Side-chain replacements in an antibody Fv designed against a NIPSNAP protein

Target, a NIPSNAP domain-containing protein from Vibrionaceae (possibly a single domain of it): MAIVELREYKLRPGMMKKWLVWMESQILPYQISKGMKVLNTFTHEDEQGEQWFIWLREFQSMEHREEVYARTYNEWWKETMRPKVFEHIYENEVRVRLLSPQTLMD

Starting antibody Fv: VH: EVQLVESGGGLVQPGGSLRLSCATSGYTVGDYFNHWMRQAPGKGLEWVAGIKALKGSTSYADSVKGRFTISVDKSKNTLYLQMNSLRAEDTAVYYCARPAGGLSSDFSNSINVWGQGTLVTVSS VL: DIQMTQSPSSLSASVGDRVTITCRASQDIDGYLNWYQQKPGKAPKLLIYYAKFLASGVPSRFSGSGSGTDYTLTISSLQPEDFATYYCQQGDSLPLTFGAGTKVEIK

Folding the sequences together gives this model.
């Protein structure tokens, strides 16, 4: 059963522009090359002025998600990329929701 | 606001059973890796069990394996710990706990949300 | 299982002092080391994740450092509200394991 993963990241002060450049130039091409299907990306400023990056990723099943995650989040990612992600976002503010896609439009 | 509220603690005799509940709000329990932690009086923190309900996977500390069962009721958004064959060394405050990152293994396994705890006392 | 050795077990310090707490893992944990503060009767509160990154809402007087097996939590200028027990925790592998804690008392 297909699933969509909604993820929301709160950016550290002053990091949104750098984050978007890095997402476009390196993170997205890499993750897509490993099988990640990214549906959309968004930004949002909340009532306190905090900056959020929001994105949606689709998988054919939970099993497929695990396969894509294993290919994507390998030792190189854990050692090289993950610390850089933490330089941009607050891990403890990450929000995740799993969604069931619905075909309601023609 | 994310909240975790434990209940079901109490006094029980060795060999007895107890079920702990963790009512969750502000998130969907199946969207995250959920844990039980415990802390014996005057002692440090110990991981007890974890569940990724949508993956159908569970994990347990060796000290409780075969005696404790972690589970989720998605319709009630509630995490459970069924504790059987209780021993004196199981006496502790039990916390439910949630890491960041949902079901992801791409984060630090830090625990950013904790309940208030419920005391389990195993004594004759 | 990865054992976490935390020192000291307790310390006393004055307001304004610099406090340092250390944590050693029994094997390389690649920086997957988290720090918590716990006050009596309360659940732990996350301070620092991945060795050095401050959780949101945590004062900048807290900092973390280290790599491999050796990690340090520093409070640059101790405040009265920092009276608590501090725990390190490795996040590299299950079972998640914690240090025995460091009780910080204000003179």
């Amino acid at each position: 059963m297909a699933i969509v993963e909604l993820r929301e990241y709160k950016l550290r002060p002053g990091m949104m522009k750098k984050w978007l450049v890095w997402m476009e130039s390196q993170i997205l091409p890499y993750q897509i090359s490993k099988g990640m299907k990214v549906l959309n990306t968004f930004t949002h400023e909340d009532e306190q002025g905090e900056q959020w990056f929001i994105w949606l990723r689709e998988f054919q099943s939970m099993e497929h998600r695990e396969e894509v995650y294993a290919r994507t989040y390998n030792e190189w990612w854990k050692e090289t990329m993950r610390p850089k992600v933490f330089e941009h976002i607050y891990e403890n503010e990450v929000r995740v929701r799993l969604l069931s896609p619905q075909t309601l439009m023609d | 606001e994310v909240q975790l509220v434990e209940s079901g603690g109490g006094l029980v005799q060795p060999g007895g059973s107890l079920r702990l509940s963790c009512a969750t709000s502000g998130y969907t329990v199946g969207d995250y890796f959920n844990h039980w932690m415990r802390q014996a009086p005057g002692k440090g923190l110990e991981w007890v069990a974890g569940i990724k309900a949508l993956k159908g996977s569970t994990s347990y500390a060796d000290s409780v394996k075969g005696r404790f069962t972690i589970s989720v009721d998605k319709s009630k958004n509630t995490l459970y710990l069924q504790m059987n064959s209780l021993r004196a060394e199981d006496t502790a405050v039990y916390y439910c706990a949630r890491p960041a990152g949902g079901l992801s293994s791409d984060f630090s396994n830090s625990i950013n949300v904790w309940g208030q705890g419920t005391l389990v006392t195993v004594s004759s | 299982d990865i054992q976490m050795t935390q020192s000291p077990s307790s310390l006393s310090a004055s307001v304004g002092d610099r406090v340092t707490i250390t944590c050693r893992a029994s094997q390389d944990i690649d920086g997957y080391l988290n720090w918590y503060q716990q006050k009596p009767g309360k659940a732990p509160k996350l301070l620092i994740y991945y060795a050095k990154f401050l959780a949101s809402g945590v004062p900048s007087r807290f900092s973390g450092s280290g790599s491999g097996t050796d990690y340090t939590l520093t409070i640059s200028s101790l405040q009265p509200e920092d009276f608590a027990t501090y725990y390190c925790q490795q996040g590299d592998s299950l079972p998640l394991t914690f240090g025995a804690g460091t009780k910080v008392e204000i003179k």

The site combined helices, strands and loops. The target's helical P83, F86 and E87 faced CDR-L2, while its R82, E91 and N92 met both antibody chains. Its strand residues V96 to L98 lay against CDR-H1, and its E66 paired with a lysine in CDR-H2.

All structures and binding outcomes here were computed, not measured. Antibody residues are marked VH or VL and numbered sequentially along each chain; unmarked residues belong to the target. Each trial was compared with the parent sequence, the best design up to that point.

1. The first trial replaced S with D in VH, an S to D at position 104 in CDR-H3, and the design ranked higher. The serine had only grazed R7, R65 and Y69. The aspartate formed salt bridges with both arginines and hydrogen-bonded to Y69, against which it also rested. Pairing with this basic patch probably outweighed the nearby negative charge of E5. The replacement was carried forward.

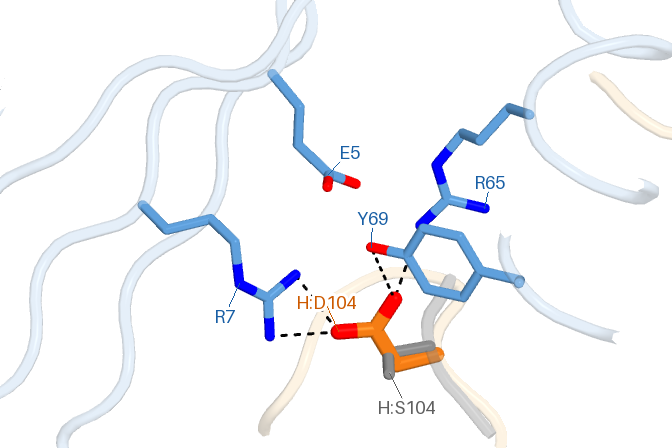
VH S to D at position 104, with the old side chain gray, the new one orange and the target's E5, R7, R65 and Y69 blue. Dashes in these pictures mark polar contacts in a single prediction; only those that persist from model to model count as bonds in the text.

2. D to S at position 106 of VH was combined with Y to N at position 49 and Y to D at position 50 of VL. This variant ranked higher. VH S106 lost the aspartate's contacts with Y73 and R82. VL N49, a framework residue, hydrogen-bonded to E91 but gave up the tyrosine's reach to R12, F86 and I89. VL D50 left P83, stayed against F86 and gained a salt bridge with R82, though close to the acidic E91. Their separate effects were unknown, and all three entered the parent sequence.

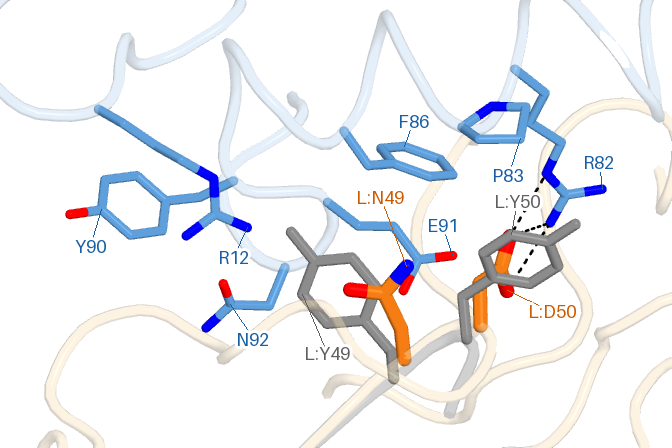
VL Y to N at position 49 and Y to D at position 50, with the target's R12, R82, F86 and E91.

3. With F to L at position 107 and S to G at position 110 of VH, plus S to N at position 56 of VL, the design ranked far lower. No reliable binding arrangement was predicted. In the parent sequence, VH F107 lay against F86 and V94, VH S110 hydrogen-bonded to E91, and VL S56 bonded to N92 and E93. Disturbing any of these could have been responsible.

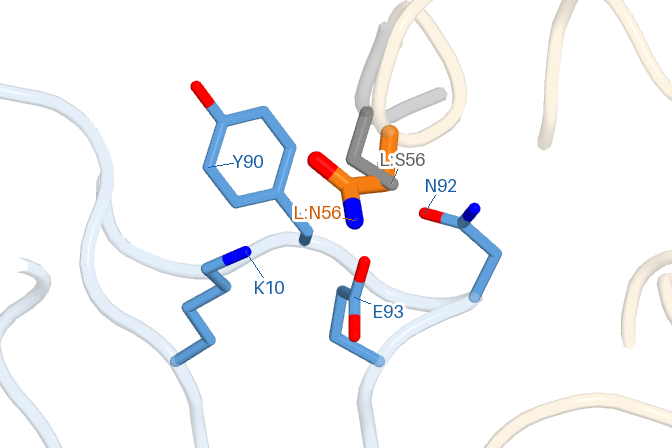
VL S to N at position 56, with the variant laid onto the earlier design's pose, near the target's Y90, N92 and E93.

4. The single replacement F to D at position 53 of VL ranked far lower and left the model unsure of the complex. The phenylalanine had covered P83, F86 and E87 on a target helix. Aspartate offered little nonpolar surface to the proline and the aromatic ring, and may also have been repelled by E87.

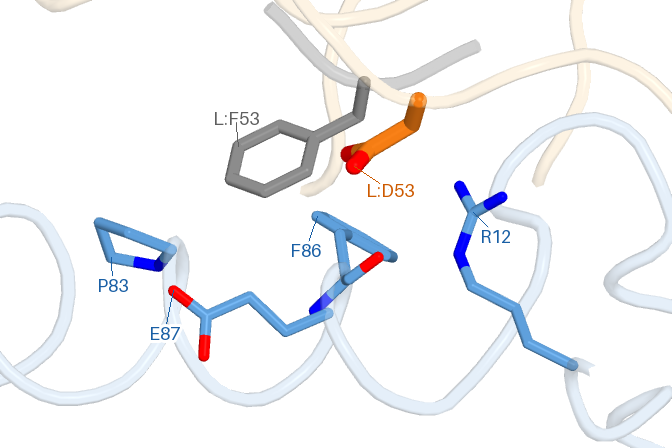
VL F to D at position 53, with the target's R12, P83, F86 and E87.

5. This trial brought together L to Q at position 54 and G to L at position 101 of VH with N to K at position 49 of VL. It ranked far lower, and the Fv could not be placed with confidence. Previously, VH L54 had touched M62 and R65, the backbone of VH G101 had bonded to R7, and VL N49 had bonded to E91. Crowding at the glycine was one possible cause among several.

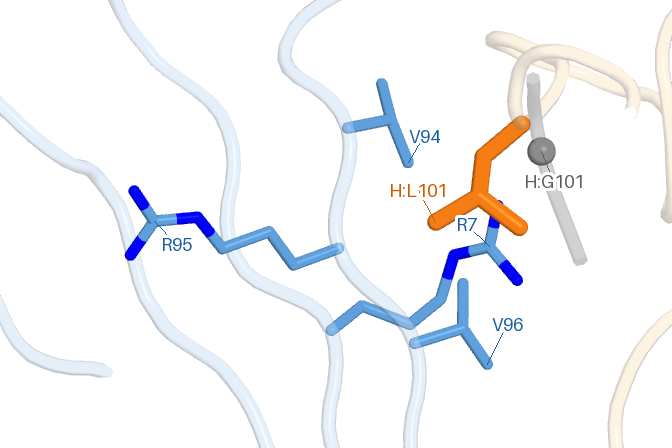
VH G to L at position 101, with the variant laid onto the earlier design's pose, near the target's R7, V94, R95 and V96.

6. In VL, N to G at position 49, D to A at position 50 and F to L at position 53 together ranked far lower. No dependable complex emerged. The replacements removed the groups that had bonded to E91 and R82, along with the ring over P83 and F86. Leucine's own suitability could not be judged from this combination.

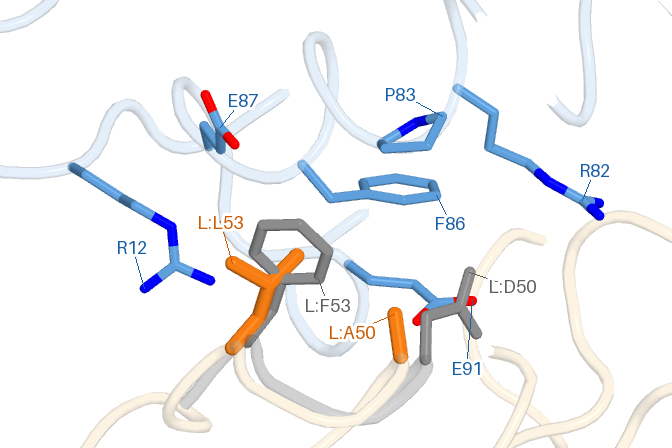
VL F to L at position 53 and D to A at position 50, with the target's R82, P83, F86 and E87.

7. F to G at position 53 of VL, made alone, ranked far lower, again without a trustworthy placement. Glycine introduced no charge, so repulsion could not account for both this result and trial 4. The shared loss was the ring against P83, F86 and E87, which suggested that covering this patch mattered.

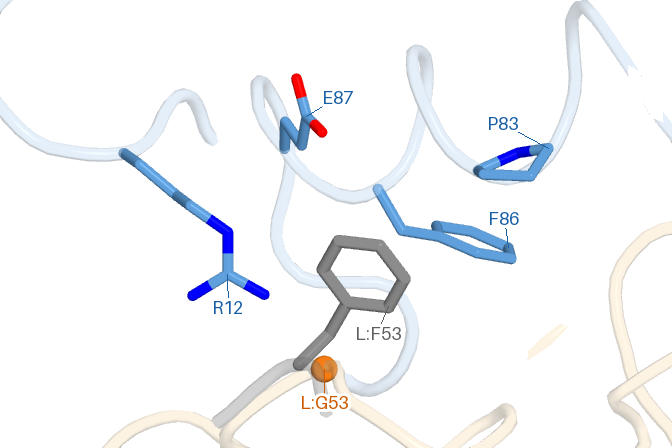
VL F to G at position 53, with the target's R12, P83, F86 and E87.

8. D to L at position 31 of VH accompanied D to W at position 50 and S to M at position 56 of VL. The result ranked far lower. VH L31 touched V96 to L98 but lacked the hydrogen bond to the L98 backbone. VL W50 rested against R82 and F86 without the salt bridge. VL M56 reached K10 and E50 but lost the bonds to N92 and E93. Added nonpolar contact apparently did not repay the lost polar pairing.

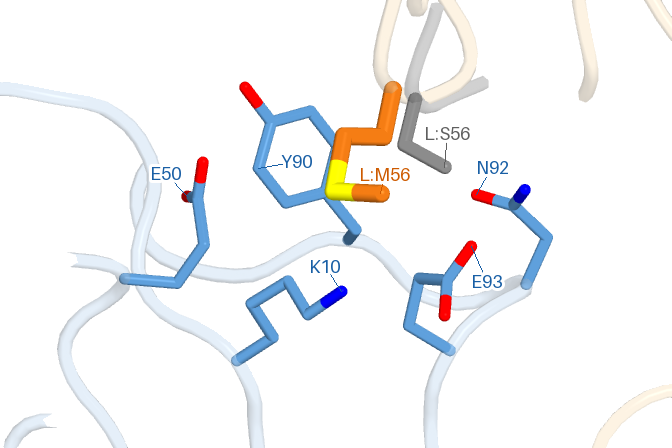
VL S to M at position 56, with the target's K10, E50, Y90, N92 and E93.

9. A variant carrying L to G at position 103 and S to K at position 110 of VH, with F to N at position 53 of VL, ranked far lower. Its position on the target was unresolved. VH L103 had nestled among E5, R65, V96 and L98, and VH S110 had bonded to E91. Given trials 4 and 7, losing the VL F53 ring might have sufficed, leaving the VH replacements hard to assess.

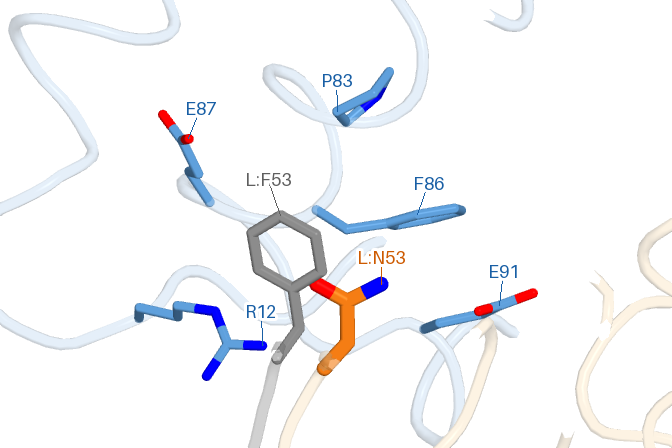
VL F to N at position 53, with the target's P83, F86, E87 and E91.

10. G to K at position 102 of VH was tested with L to A at position 54 and S to A at position 56 of VL, and ranked far lower. Where the glycine had only brushed V96, the lysine pressed against it and brought positive charge near R65. VL A54 kept the backbone bond to R12. VL A56 kept its backbone bond to N92 but lost the hydroxyl's bonds to N92 and E93. CDR-H1 contacts with V96 and R97 also dropped away. Both repulsion and lost bonding were plausible causes.

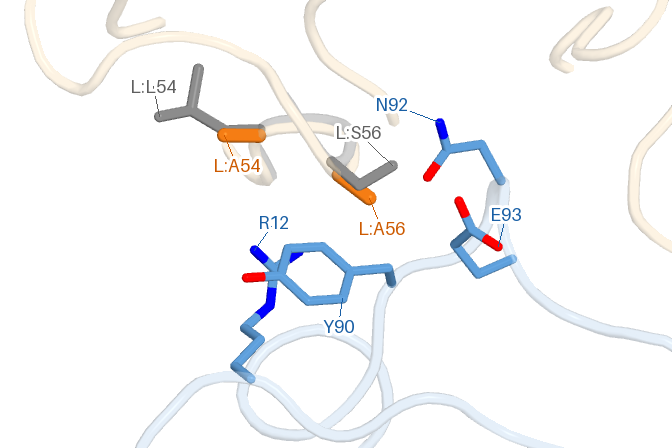
VL S to A at position 56 and L to A at position 54, with the target's R12, Y90, N92 and E93.

11. T to N at position 28 and S to D at position 106 of VH, joined by D to Y at position 50 of VL, ranked higher. VH N28 made only a glancing contact with R97, and VH D106 regained its backbone bond to R82. VL Y50 exchanged the R82 salt bridge for contact with P83 and F86, removing a negative charge beside E91. All three were carried forward. Since two reversed replacements from trial 2, this parent sequence differed from the trial 1 design only by VH N28 and VL N49, whose contributions were not separated.

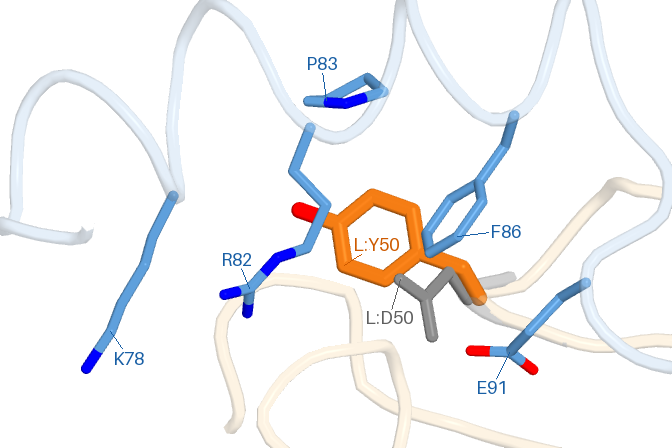
VL D to Y at position 50, with the target's K78, R82, P83, F86 and E91.

12. On its own, D to F at position 31 of VH ranked lower. The ring reached E5, R65, V96 and L98, but the aspartate's contact with R97 and hydrogen bond to the L98 backbone were gone. Neighbouring VH Y32 also stopped resting against V96. Together with trial 8, this suggested that the strand was better matched by a small polar partner than by a hydrophobic one.

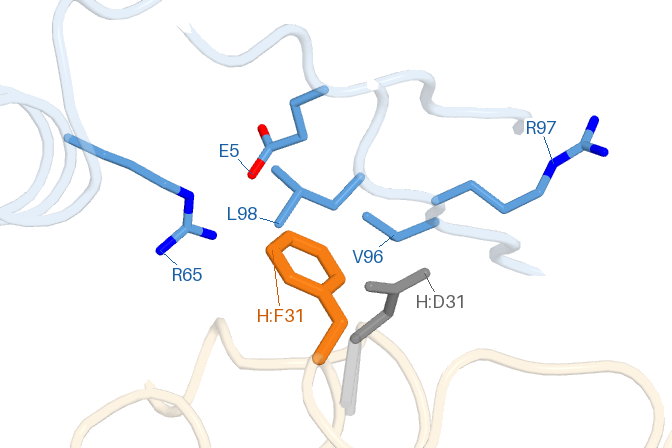
VH D to F at position 31, with the target's E5, R65, V96, R97 and L98.

13. The design with S to Y at position 110 of VH ranked far lower. The serine had hydrogen-bonded to the E91 side chain, whereas the tyrosine bonded to its backbone and lay against E91 and N92. VH A100 shifted from E91 to N92, and VH K55 lost close contact with M62 and E66. The larger residue probably disturbed the fit around the glutamate.

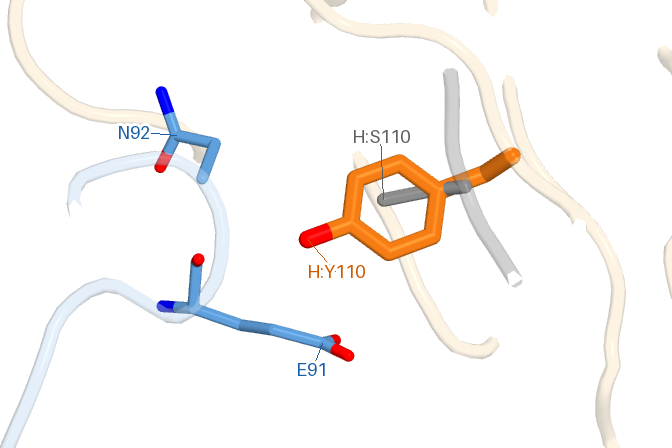
VH S to Y at position 110, with the target's E91 and N92.

14. Next came G to E at position 102 of VH, which ranked lower. The glutamate gained a salt bridge with R7, but VH D31 and VH Y32 lost contact surface with R97 and V96, just as they had with lysine in trial 10. That opposite charges accompanied the same losses suggested that this position needed glycine's small size or flexibility.

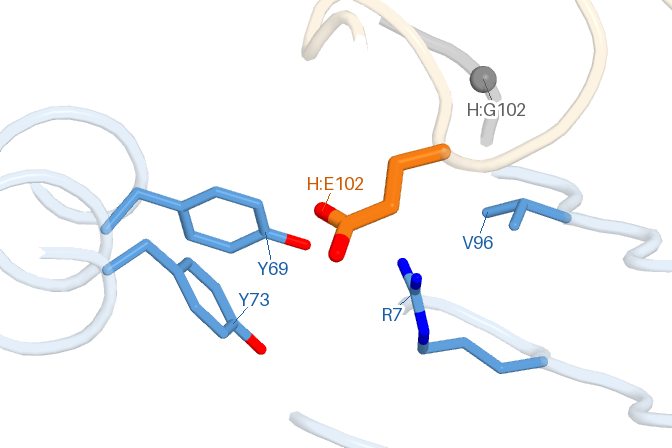
VH G to E at position 102, with the target's R7, Y69, Y73 and V96.

15. D to V at position 104 and S to N at position 108 of VH, with Y to W at position 32 of VL, ranked far lower. The prediction settled on no convincing complex. Valine could not reproduce the aspartate's bonds to R7, R65 and Y69, a likely cost in view of trial 1. However, the bonds from VH S108 to E91 and VL Y32 to R82 were also at stake.

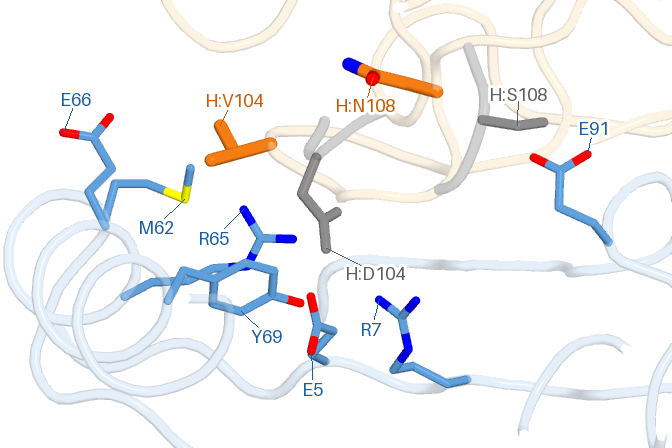
VH D to V at position 104 and S to N at position 108, with the target's R7, R65, Y69 and E91.

16. Y to E at position 32 of VH was paired with two VL replacements, Y to K at position 32 and F to S at position 53. The variant ranked far lower, and the Fv shifted on the target. VH E32 lost the tyrosine's bond to the V96 backbone, VL K32 made no lasting contact in place of the bond to R82, and VL S53 only skimmed R12 and F86. Removing aromatic side chains from several parts of the site probably loosened the whole arrangement.

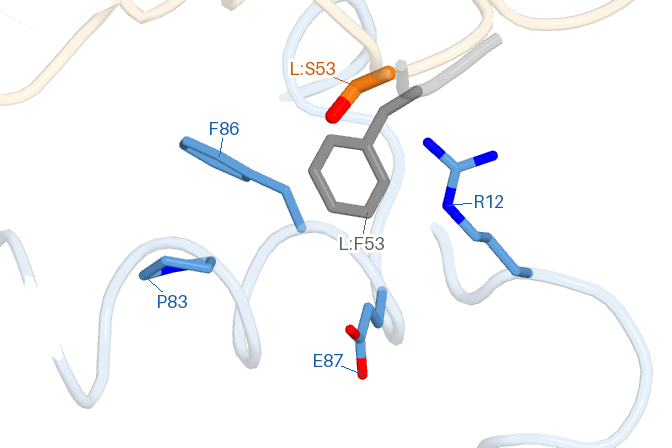
VL F to S at position 53, with the target's R12, P83, F86 and E87.

17. A to D at position 100 of VH ranked far lower. The alanine had rested against E91, and the aspartate touched both E91 and N92. These contacts alone did not explain the size of the drop, though enclosing a carboxylate beside a glutamate, without a new hydrogen bond to the target, may have been costly.

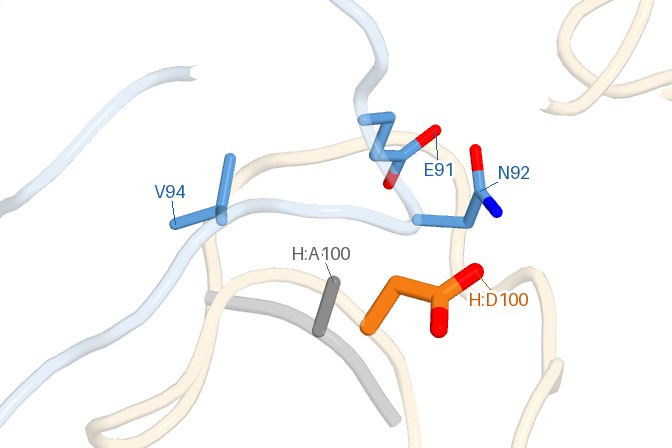
VH A to D at position 100, with the target's E91, N92 and V94.

18. L to W at position 54 and N to Q at position 112 of VH, together with Y to W at position 32 of VL, ranked far lower. VH W54 touched M62 rather than L98, and VH Q112 added a bond to N92. VL W32 lay against R82 and F86 but lost the hydrogen bond to R82. Elsewhere, VH L103 gained contacts, while VH D104 lost its salt bridge with R65. The larger side chains may have displaced better interactions, but none was tested alone.

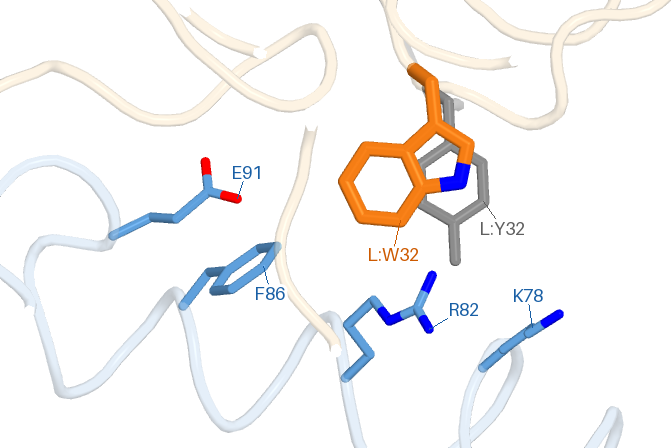
VL Y to W at position 32, with the target's K78, R82, F86 and E91.

The best design was that of trial 11, which ranked far higher than the start and had a confidently predicted interface. It retained T to N at position 28 and S to D at position 104 of VH, and Y to N at position 49 of VL.

Final antibody Fv: VH: EVQLVESGGGLVQPGGSLRLSCATSGYNVGDYFNHWMRQAPGKGLEWVAGIKALKGSTSYADSVKGRFTISVDKSKNTLYLQMNSLRAEDTAVYYCARPAGGLDSDFSNSINVWGQGTLVTVSS VL: DIQMTQSPSSLSASVGDRVTITCRASQDIDGYLNWYQQKPGKAPKLLINYAKFLASGVPSRFSGSGSGTDYTLTISSLQPEDFATYYCQQGDSLPLTFGAGTKVEIK

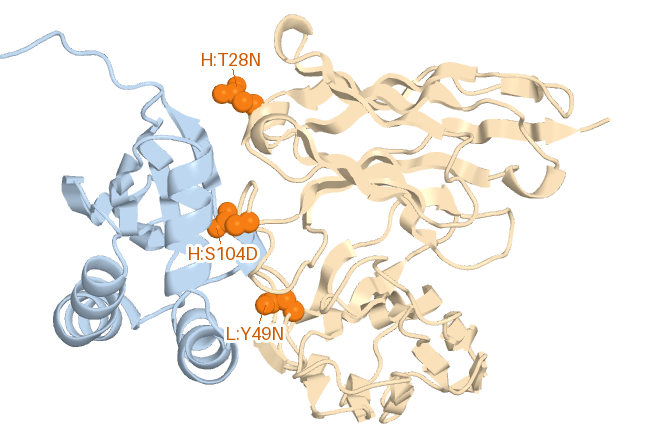
The whole final complex, with the target pale blue, the binder pale orange and the side chains that differ from the start as orange spheres.

The predictions favored an aspartate at VH 104 facing R7, R65 and Y69, the only gain traced to a single replacement. They also favored a phenylalanine at VL 53 over P83 and F86, with VL Y50 beside it in the best design. Around E91, they favored compact, uncharged residues, namely alanine at VH 100 and a hydrogen-bonding serine at VH 110. Glycine was preferred at VH 102, and aspartate at VH 31 to engage the L98 backbone.

Other contacts were tested only in combination, so their support was weaker. They included VH F107 against F86 and V94, VH Y32 at V96, VL Y32 at R82, VH S108 and VL N49 at E91, and VL S56 at N92 and E93. The predictions argued against removing the VL F53 ring, putting an acid at VH 100, enlarging VH 102 or 110, and trading established hydrogen bonds for hydrophobic bulk.